Substitutions in a nanobody against a Sphingomonas SnoaL-like protein

Target, a SnoaL-like domain-containing protein from Sphingomonas (possibly one domain of it): MKFERTKARPVGADDERAIIAVLLRYATGIDSRDWPLFRTCFSDDFEADYGSFGKWRGPREITDYMRQAHAHLGPTLHRLTNFTVEDDSTHVRARSYVDALLMPLATGGPIHRGIGWYDDQMVRTSEGWKIARRQFTPVRLA

Starting nanobody, numbered sequentially along the chain: EVQLVESGGGVVQPGGSLRLSCVASRITVSDYWMAWYRQTPGNQRDWLATINAFGLIFYADSVKGRFTVSRDNAKNTVYLQMNSLRPEDTALYYCRDENDGYWGQGTLVTVSS

The two are predicted to dock like this:
Amino acid sequence: MKFERTKARPVGADDERAIIAVLLRYATGIDSRDWPLFRTCFSDDFEADYGSFGKWRGPREITDYMRQAHAHLGPTLHRLTNFTVEDDSTHVRARSYVDALLMPLATGGPIHRGIGWYDDQMVRTSEGWKIARRQFTPVRLA
Amino acid sequence: EVQLVESGGGVVQPGGSLRLSCVASRITVSDYWMAWYRQTPGNQRDWLATINAFGLIFYADSVKGRFTVSRDNAKNTVYLQMNSLRPEDTALYYCRDENDGYWGQGTLVTVSS
């Protein structure tokens, strides 16, 4: 599902920083294989659409997928850039690019790349900002 | 341990097609990252394509659009479909278990007029 577009406004600087910190925690959780940390990024009613990679509901399903997907990889670096954070009168939304470096366990193989972007709907909870909804748009696997 | 056996190599004219097979033993290919490489004399092995455990496929730019990786889980086999072959595709072709680093013995492809 794609986010509806309405008139967008900047969020406050503190909220912008906190939201970007959640997106970076997502990457840190995966790359350090810290699945408890990774799981904290998502609201209880989270929905993900990663296209052909899969669709998931709730923090448990996305965490199980990511743990399995990374179980047989060596080092990974999920590099996030080009953050935008906006309030469109209906939702607080974030966008980020991802350029994930994925190294095989066996030495001598290529460094693989998963390239695309995230469109995120963010919600404020009693535990801070969380990702409520994410769409991943793949651009290139190399 | 792990054994990978490539087959399907042969002599083909430019513009032709071949399908290579890699039959695995002692591993389940659908749980593994499996890759195809090729090697010409005097050179290192060049990576061509990888299929991961979830069926995502990565290609080197040099073969994207001409080569296709697929897998048959029931036969524990990974395939490399090679189309629009060129003389520079002449090489010894290997499959590799990217989890453990094991190689097959290779199968020779010769593209010549």

All structures and binding effects here are predicted by computer, not measured at the bench.

1. The first mutant combines R96->K and D100->Q in the nanobody's CDR3. R96 hydrogen-bonds to the backbone of target T107, while D100 only grazes target A106. The pair is expected to hurt badly, so the starting design stays. No reliable binding mode emerges. Lysine keeps the charge but may lack the reach and hydrogen-bond geometry of arginine, though D100->Q could also be responsible.

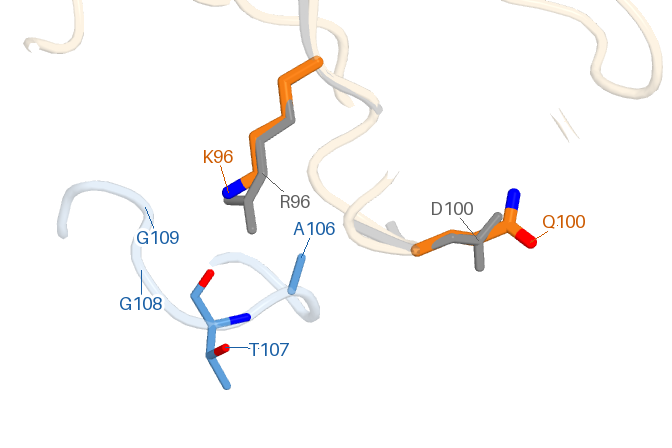
R96->K and D100->Q overlaid on the earlier pose near target A106 to G109, with old side chains gray, new ones orange and target residues blue. These views use one predicted model apiece and draw its polar contacts as dashes; only those that persist from model to model count as bonds in the text.

2. F54->M, L56->F and F58->M change three hydrophobic residues in CDR2. F54 rests on target helix residues Y65, Q68 and A69, L56 on target F53 and L141, and F58 on target H112, L141 and A142. Binding is expected to suffer heavily, and the mutant is dropped. It cannot be placed confidently on the target. All three remain hydrophobic, which suggests that shape matters here too.

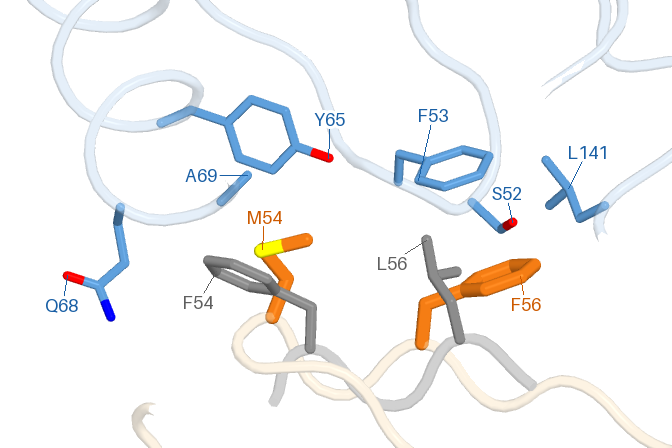
F54->M and L56->F with target F53, Y65, Q68, A69 and L141.

3. F54->H replaces the ring lying against the target helix, and E98->S changes a CDR3 residue whose backbone bonds to that of target A106. Together they are expected to hurt a great deal and are discarded. With no trustworthy pose, I can only suggest that histidine is too polar for the helix face, or that serine changes how CDR3 sits.

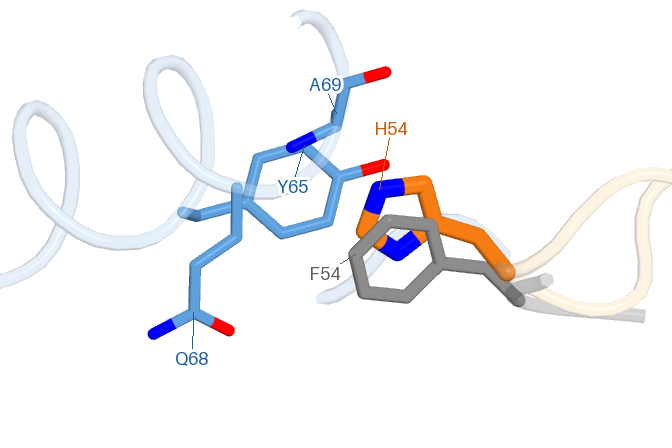
F54->H superimposed on the earlier pose, beside target Y65, Q68 and A69.

4. D31->Y in CDR1 comes with I57->N in CDR2. Both old residues are peripheral, with D31 brushing target H72 and I57 brushing target L141. The mutant is expected to hurt severely and is set aside. No convincing complex forms in the model, and such light original contacts do not explain why.

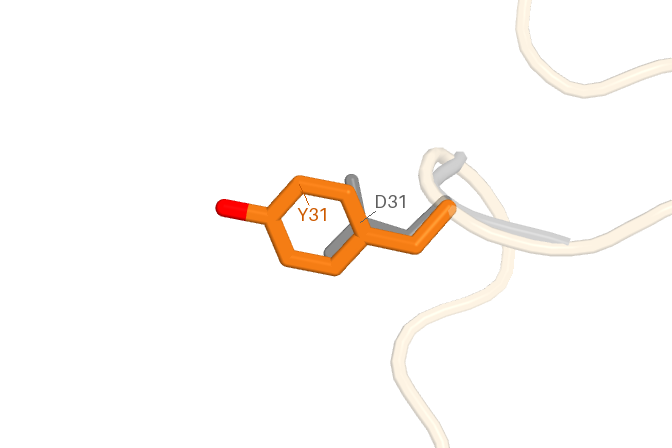
D31->Y overlaid on the earlier pose, with no target residue near enough to draw.

5. F54->Y adds a hydroxyl to the ring on target Y65, Q68 and A69, while E98->K reverses the charge of the residue paired with the backbone of target A106. A large loss is expected, leaving the starting design in place. The pose is too uncertain to read. The hydroxyl may fit poorly, or the positive charge may unsettle CDR3.

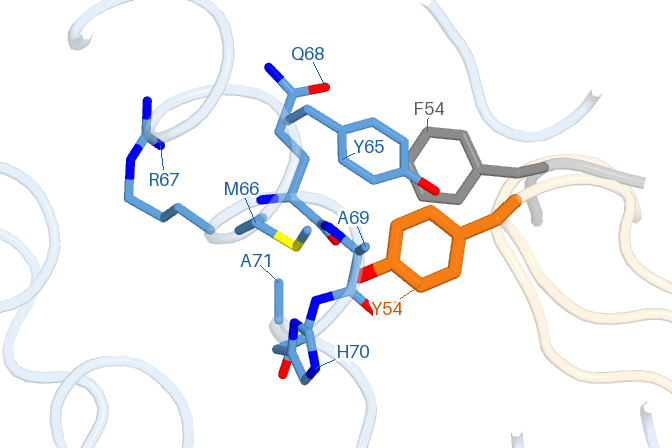
F54->Y on the earlier pose, alongside target Y65 through A71.

6. Next come F54->I, at the same helix contact, and N99->S in CDR3, where the asparagine leans on target H72. This combination is expected to help and becomes the best design so far. I54 keeps the contacts with target Y65, Q68 and A69, so an aromatic ring is not required. S99 still touches H72, hydrogen-bonds to its backbone, and adds a backbone-to-backbone bond with target A106. A small polar residue plausibly lets CDR3 settle closer to both target loops, although the credit cannot be divided between the substitutions.

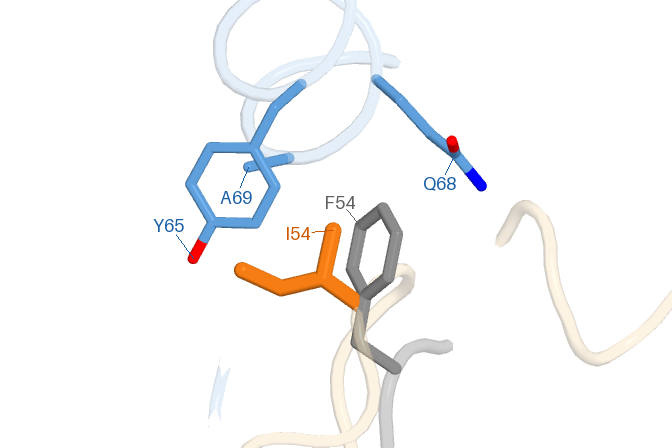
F54->I against target Y65, Q68 and A69.

7. This mutant carries D31->E and Y32->N in CDR1, plus A53->E in CDR2. D31 lightly touches target Q68, A71 and H72, Y32 lies against H72, and A53 just reaches Q68. The set is expected to hurt and is not kept. Both glutamates hydrogen-bond with H72, E53 contacts Q68, and nanobody W33 gains contact with H72, but N32 hardly reaches it. Meanwhile S99 loses both hydrogen bonds, and E98 loses a backbone bond to target L105. The new bonds seem a poor trade for the CDR3 network.

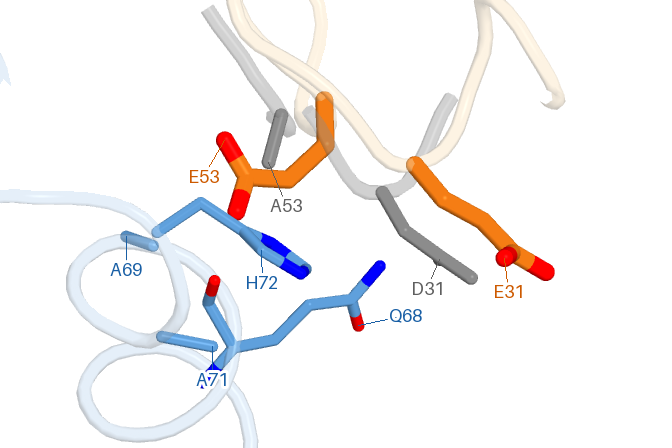
A53->E and D31->E near target Q68, A69, A71 and H72.

8. A53->Y, F58->Q and R96->L span CDR2 and CDR3. A53 grazes target Q68, F58 covers target L102, H112, L141 and A142, and R96 bonds to the T107 backbone. These are expected to hurt greatly, so the best design so far stands. No dependable pose results. Glutamine is probably a poor match for a largely hydrophobic patch, and leucine cannot make arginine's side-chain hydrogen bond.

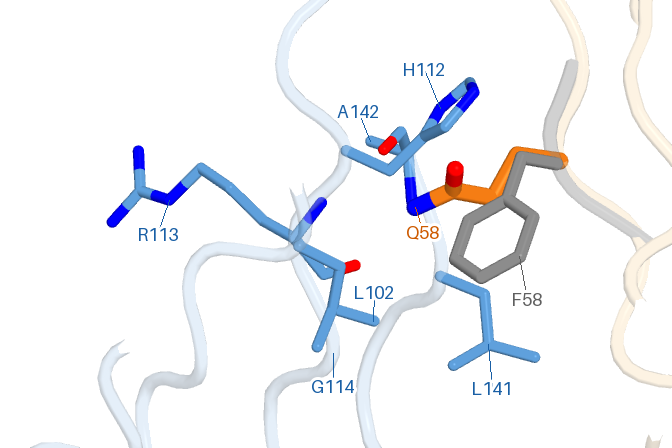
F58->Q laid onto the earlier pose, near target L102, H112, L141 and A142.

9. I54->W enlarges the residue on target Y65, Q68 and A69, and L56->I reshapes the one on target F53 and L141. The expected effect is harmful, and neither is retained. W54 hydrogen-bonds to Y65 and spreads onto M66 and H70 while leaving Q68, which now bonds to nanobody D31. I56 keeps leucine's partners. The contacts give no clear reason for the loss, but a larger footprint is no guarantee of a better fit.

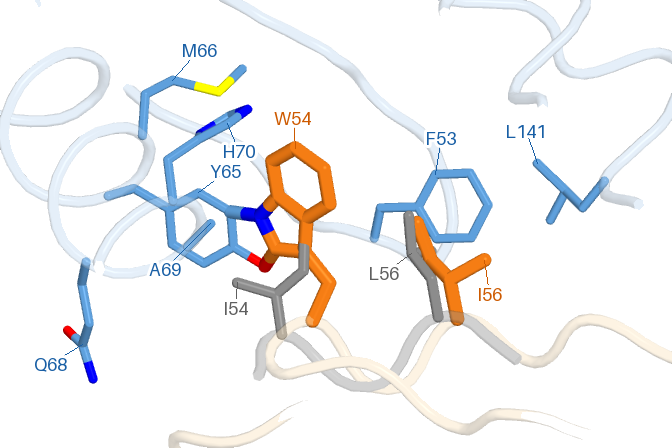
I54->W and L56->I among target F53, Y65, M66, Q68, A69, H70 and L141.

10. D31->Q in CDR1 joins G55->R and I57->Q in CDR2. D31 skims target Q68, A71 and H72, G55 has no stable contact, and I57 skims target L141. The trio is expected to help, giving a new best design so far. The new side chains touch little or nothing. Elsewhere, nanobody W33 gains a hydrogen bond to the target A69 backbone and Y59 pairs backbones with L141, while E98 loses contact with target P104. The benefit may be indirect, through how the loops sit.

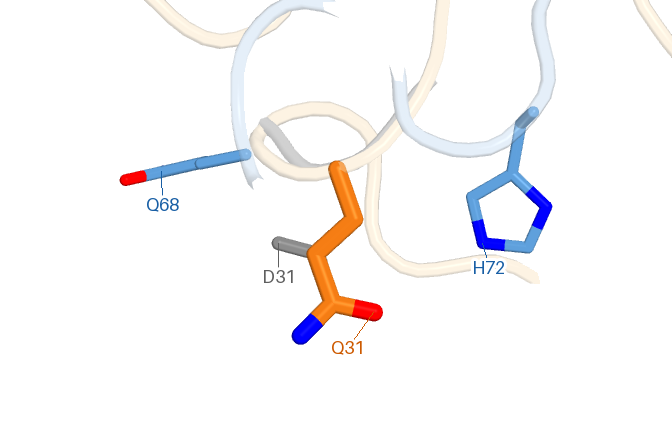
D31->Q near target Q68 and H72.

11. N52->D in CDR2 and D97->E in CDR3 alter residues that only brush target A69 and A106, respectively. They are expected to hurt and go no further. D52 makes no lasting contact and E97 still grazes A106, but the nanobody loses the bonds from Y59 to target L141 and from S99 to target H72. Even conservative substitutions may shift neighbouring contacts.

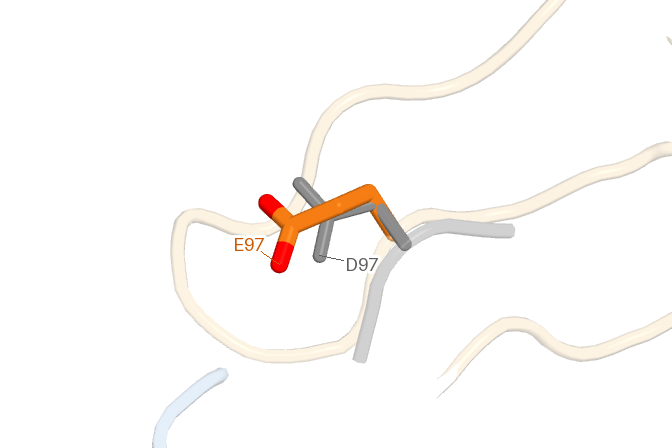
D97->E, with no target residue close enough to appear.

12. W33->M in CDR1 is paired with F58->L in CDR2. W33 bonds to the target A69 backbone and contacts L73, L102 and H112, while F58 covers target L102, H112, L141 and A142. Expect this to hurt substantially; both aromatics stay. The model finds no credible pose. Smaller side chains probably underfill the surface around L102 and H112, and methionine cannot replace the indole's hydrogen bond.

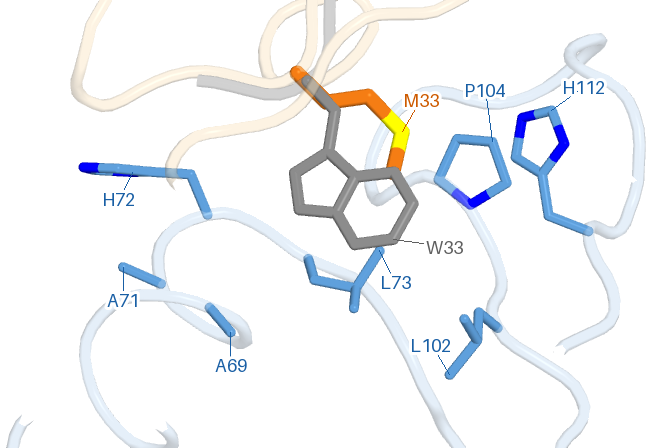
W33->M with target A69, H72, L73, L102, P104 and H112.

13. R96->Y and S99->L both lie in CDR3. R96 bonds to the target T107 backbone, and S99 bonds to the backbones of H72 and A106 while touching H72 and L105. This mutant is expected to hurt sharply and is rejected. Y96 merely brushes the target loop, and L99 keeps only its packing against H72. Nanobody E98 picks up target P104 and a hydrogen bond to H112, while T50 loses its own bond to H112. CDR3 appears to rearrange without its polar anchors.

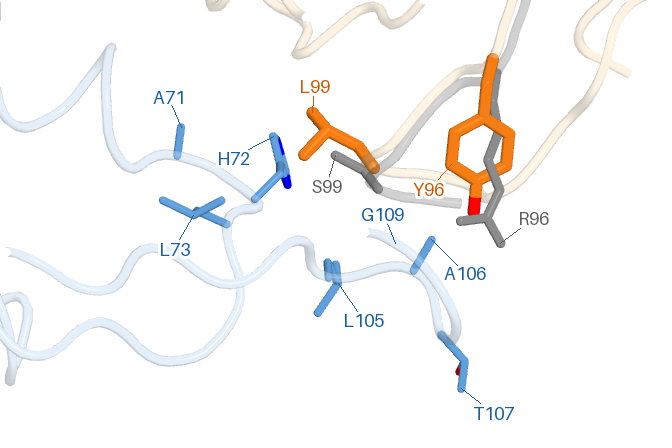
S99->L and R96->Y near target H72, L73, L105, A106 and T107.

14. Here F58->N accompanies S99->A and G101->D. F58 sits on the target patch around L102 and L141, S99 links target H72 and A106, and G101 in CDR3 grazes A106. Considerable harm is expected, so nothing carries forward. No pose is reliable enough to inspect. Losing the aromatic ring, the serine hydroxyl or glycine's flexibility could each contribute.

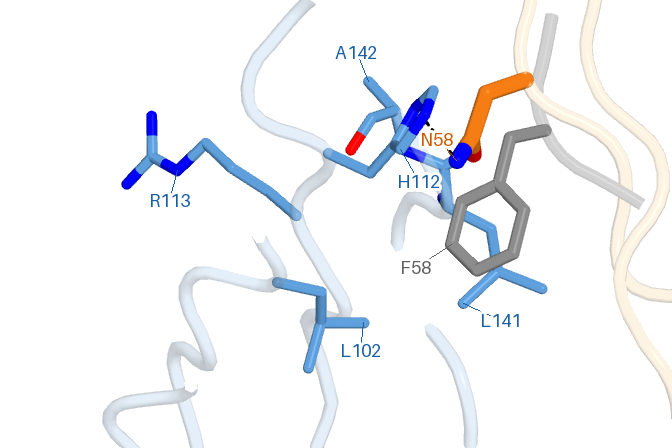
F58->N beside target L102, H112, R113, L141 and A142.

15. Q31->V replaces a residue that skims target A71 and H72, and I54->Y one that now rests on target Y65 and A69. The two are expected to hurt, leaving the best design so far unchanged. V31 contacts H72, and Y54 keeps the helix contacts and adds a hydrogen bond to Q68. However, W33 loses its bond to target A69, and S99 no longer packs against H72 or L105. Those losses may outweigh the local gains.

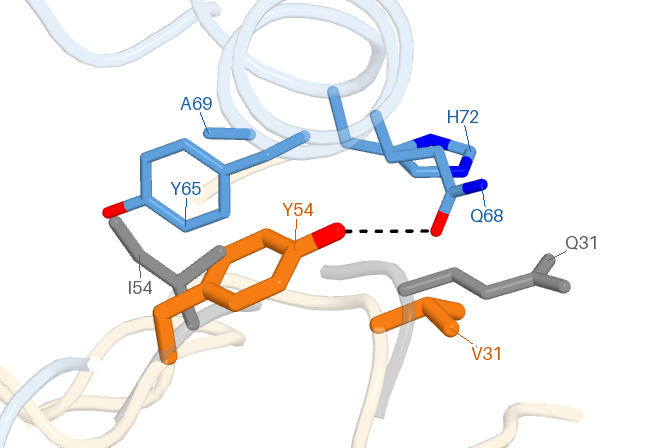
I54->Y and Q31->V with target Y65, Q68, A69 and H72.

16. I54->L, F58->V and R96->W change the contacts with the target helix, the L102/L141 patch and the T107 backbone, respectively. The expected result is much weaker binding, and the mutant is abandoned. It has no well-defined pose. Earlier mutants replacing F58 or R96 also fared badly, so I suspect those two, but leucine at 54 is not cleared.

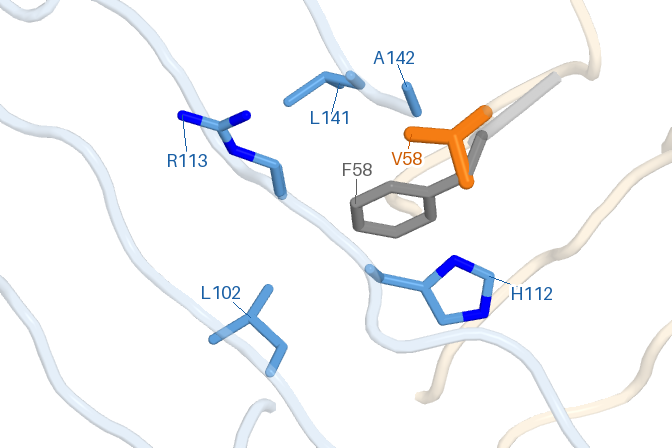
F58->V overlaid on the earlier pose, near target L102, H112, L141 and A142.

17. I54->F restores the original ring against target Y65 and A69, while E98->K changes the residue paired with the backbones of target L105 and A106. This is expected to hurt markedly and is not adopted. No confident placement emerges. Since the starting design accommodates F54, and lysine at 98 also appears in mutant 5, the charge reversal is the likelier cause.

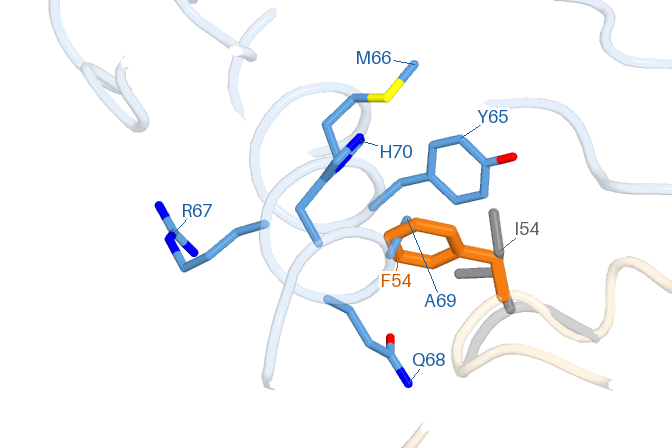
I54->F superimposed on the earlier pose, beside target Y65 through H70.

18. Q31->N shortens the CDR1 residue brushing target A71 and H72, and N52->G removes the CDR2 side chain brushing target A69. The pair is expected to help, and both are kept. N31 hydrogen-bonds to target Q68. G52 has no steady contact, but neighbouring A53 now rests on A69, perhaps because glycine frees space or relaxes the loop. This comes despite losing the W47 contact with target A142 and the Y59 bond to L141.

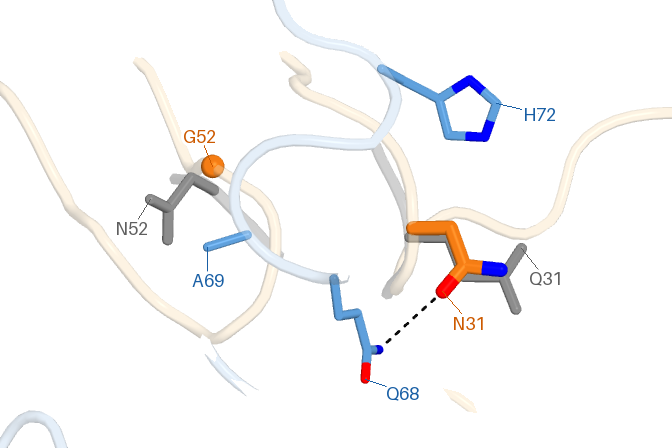
Q31->N and N52->G near target Q68, A69 and H72.

The overall best is mutant 18, which carries D31->N, N52->G, F54->I, G55->R, I57->Q and N99->S relative to the start. It is expected to bind far better than the starting design, with moderate confidence in the modelled interface.

Final sequence: EVQLVESGGGVVQPGGSLRLSCVASRITVSNYWMAWYRQTPGNQRDWLATIGAIRLQFYADSVKGRFTVSRDNAKNTVYLQMNSLRPEDTALYYCRDESDGYWGQGTLVTVSS

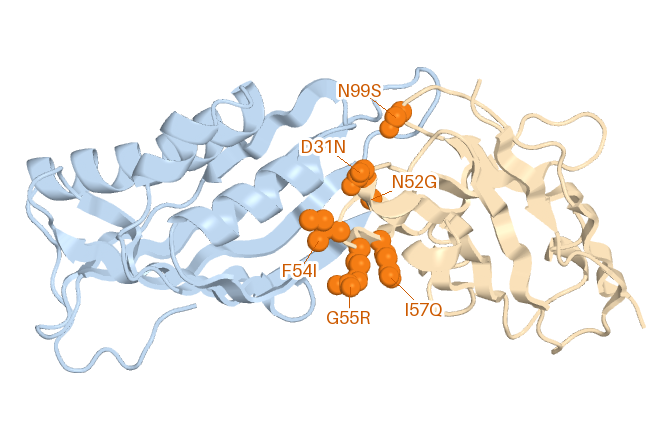
The whole final complex, with the target pale blue, the nanobody pale orange and side chains that differ from the start as orange spheres.

For this target, the predictions favor an aromatic core of nanobody W33, W47 and F58, which together with the hydrogen-bonding T50 surround target H112 and cover nearby L73, L102, P110 and L141. Beside it they favor aliphatic side chains, with I54 on the target helix and L56 on target F53. In CDR3, they favor R96, E98 and a small polar S99, which bond to the target backbone at H72 and L105 to T107. At the edges, N31 bonds to target Q68, G52 and A53 keep CDR2 compact, and framework D61 forms a salt bridge with target R140. Nanobody K64 lies near that same arginine with a like charge; it, D61, W47 and T50 were never varied.

The predictions argue against replacing F58 or R96, placing lysine at 98, enlarging 54 to tryptophan or tyrosine, and gaining peripheral contacts at the cost of the CDR3 hydrogen bonds. Every mutant combines substitutions, so these preferences are inferred from patterns and not from isolated effects.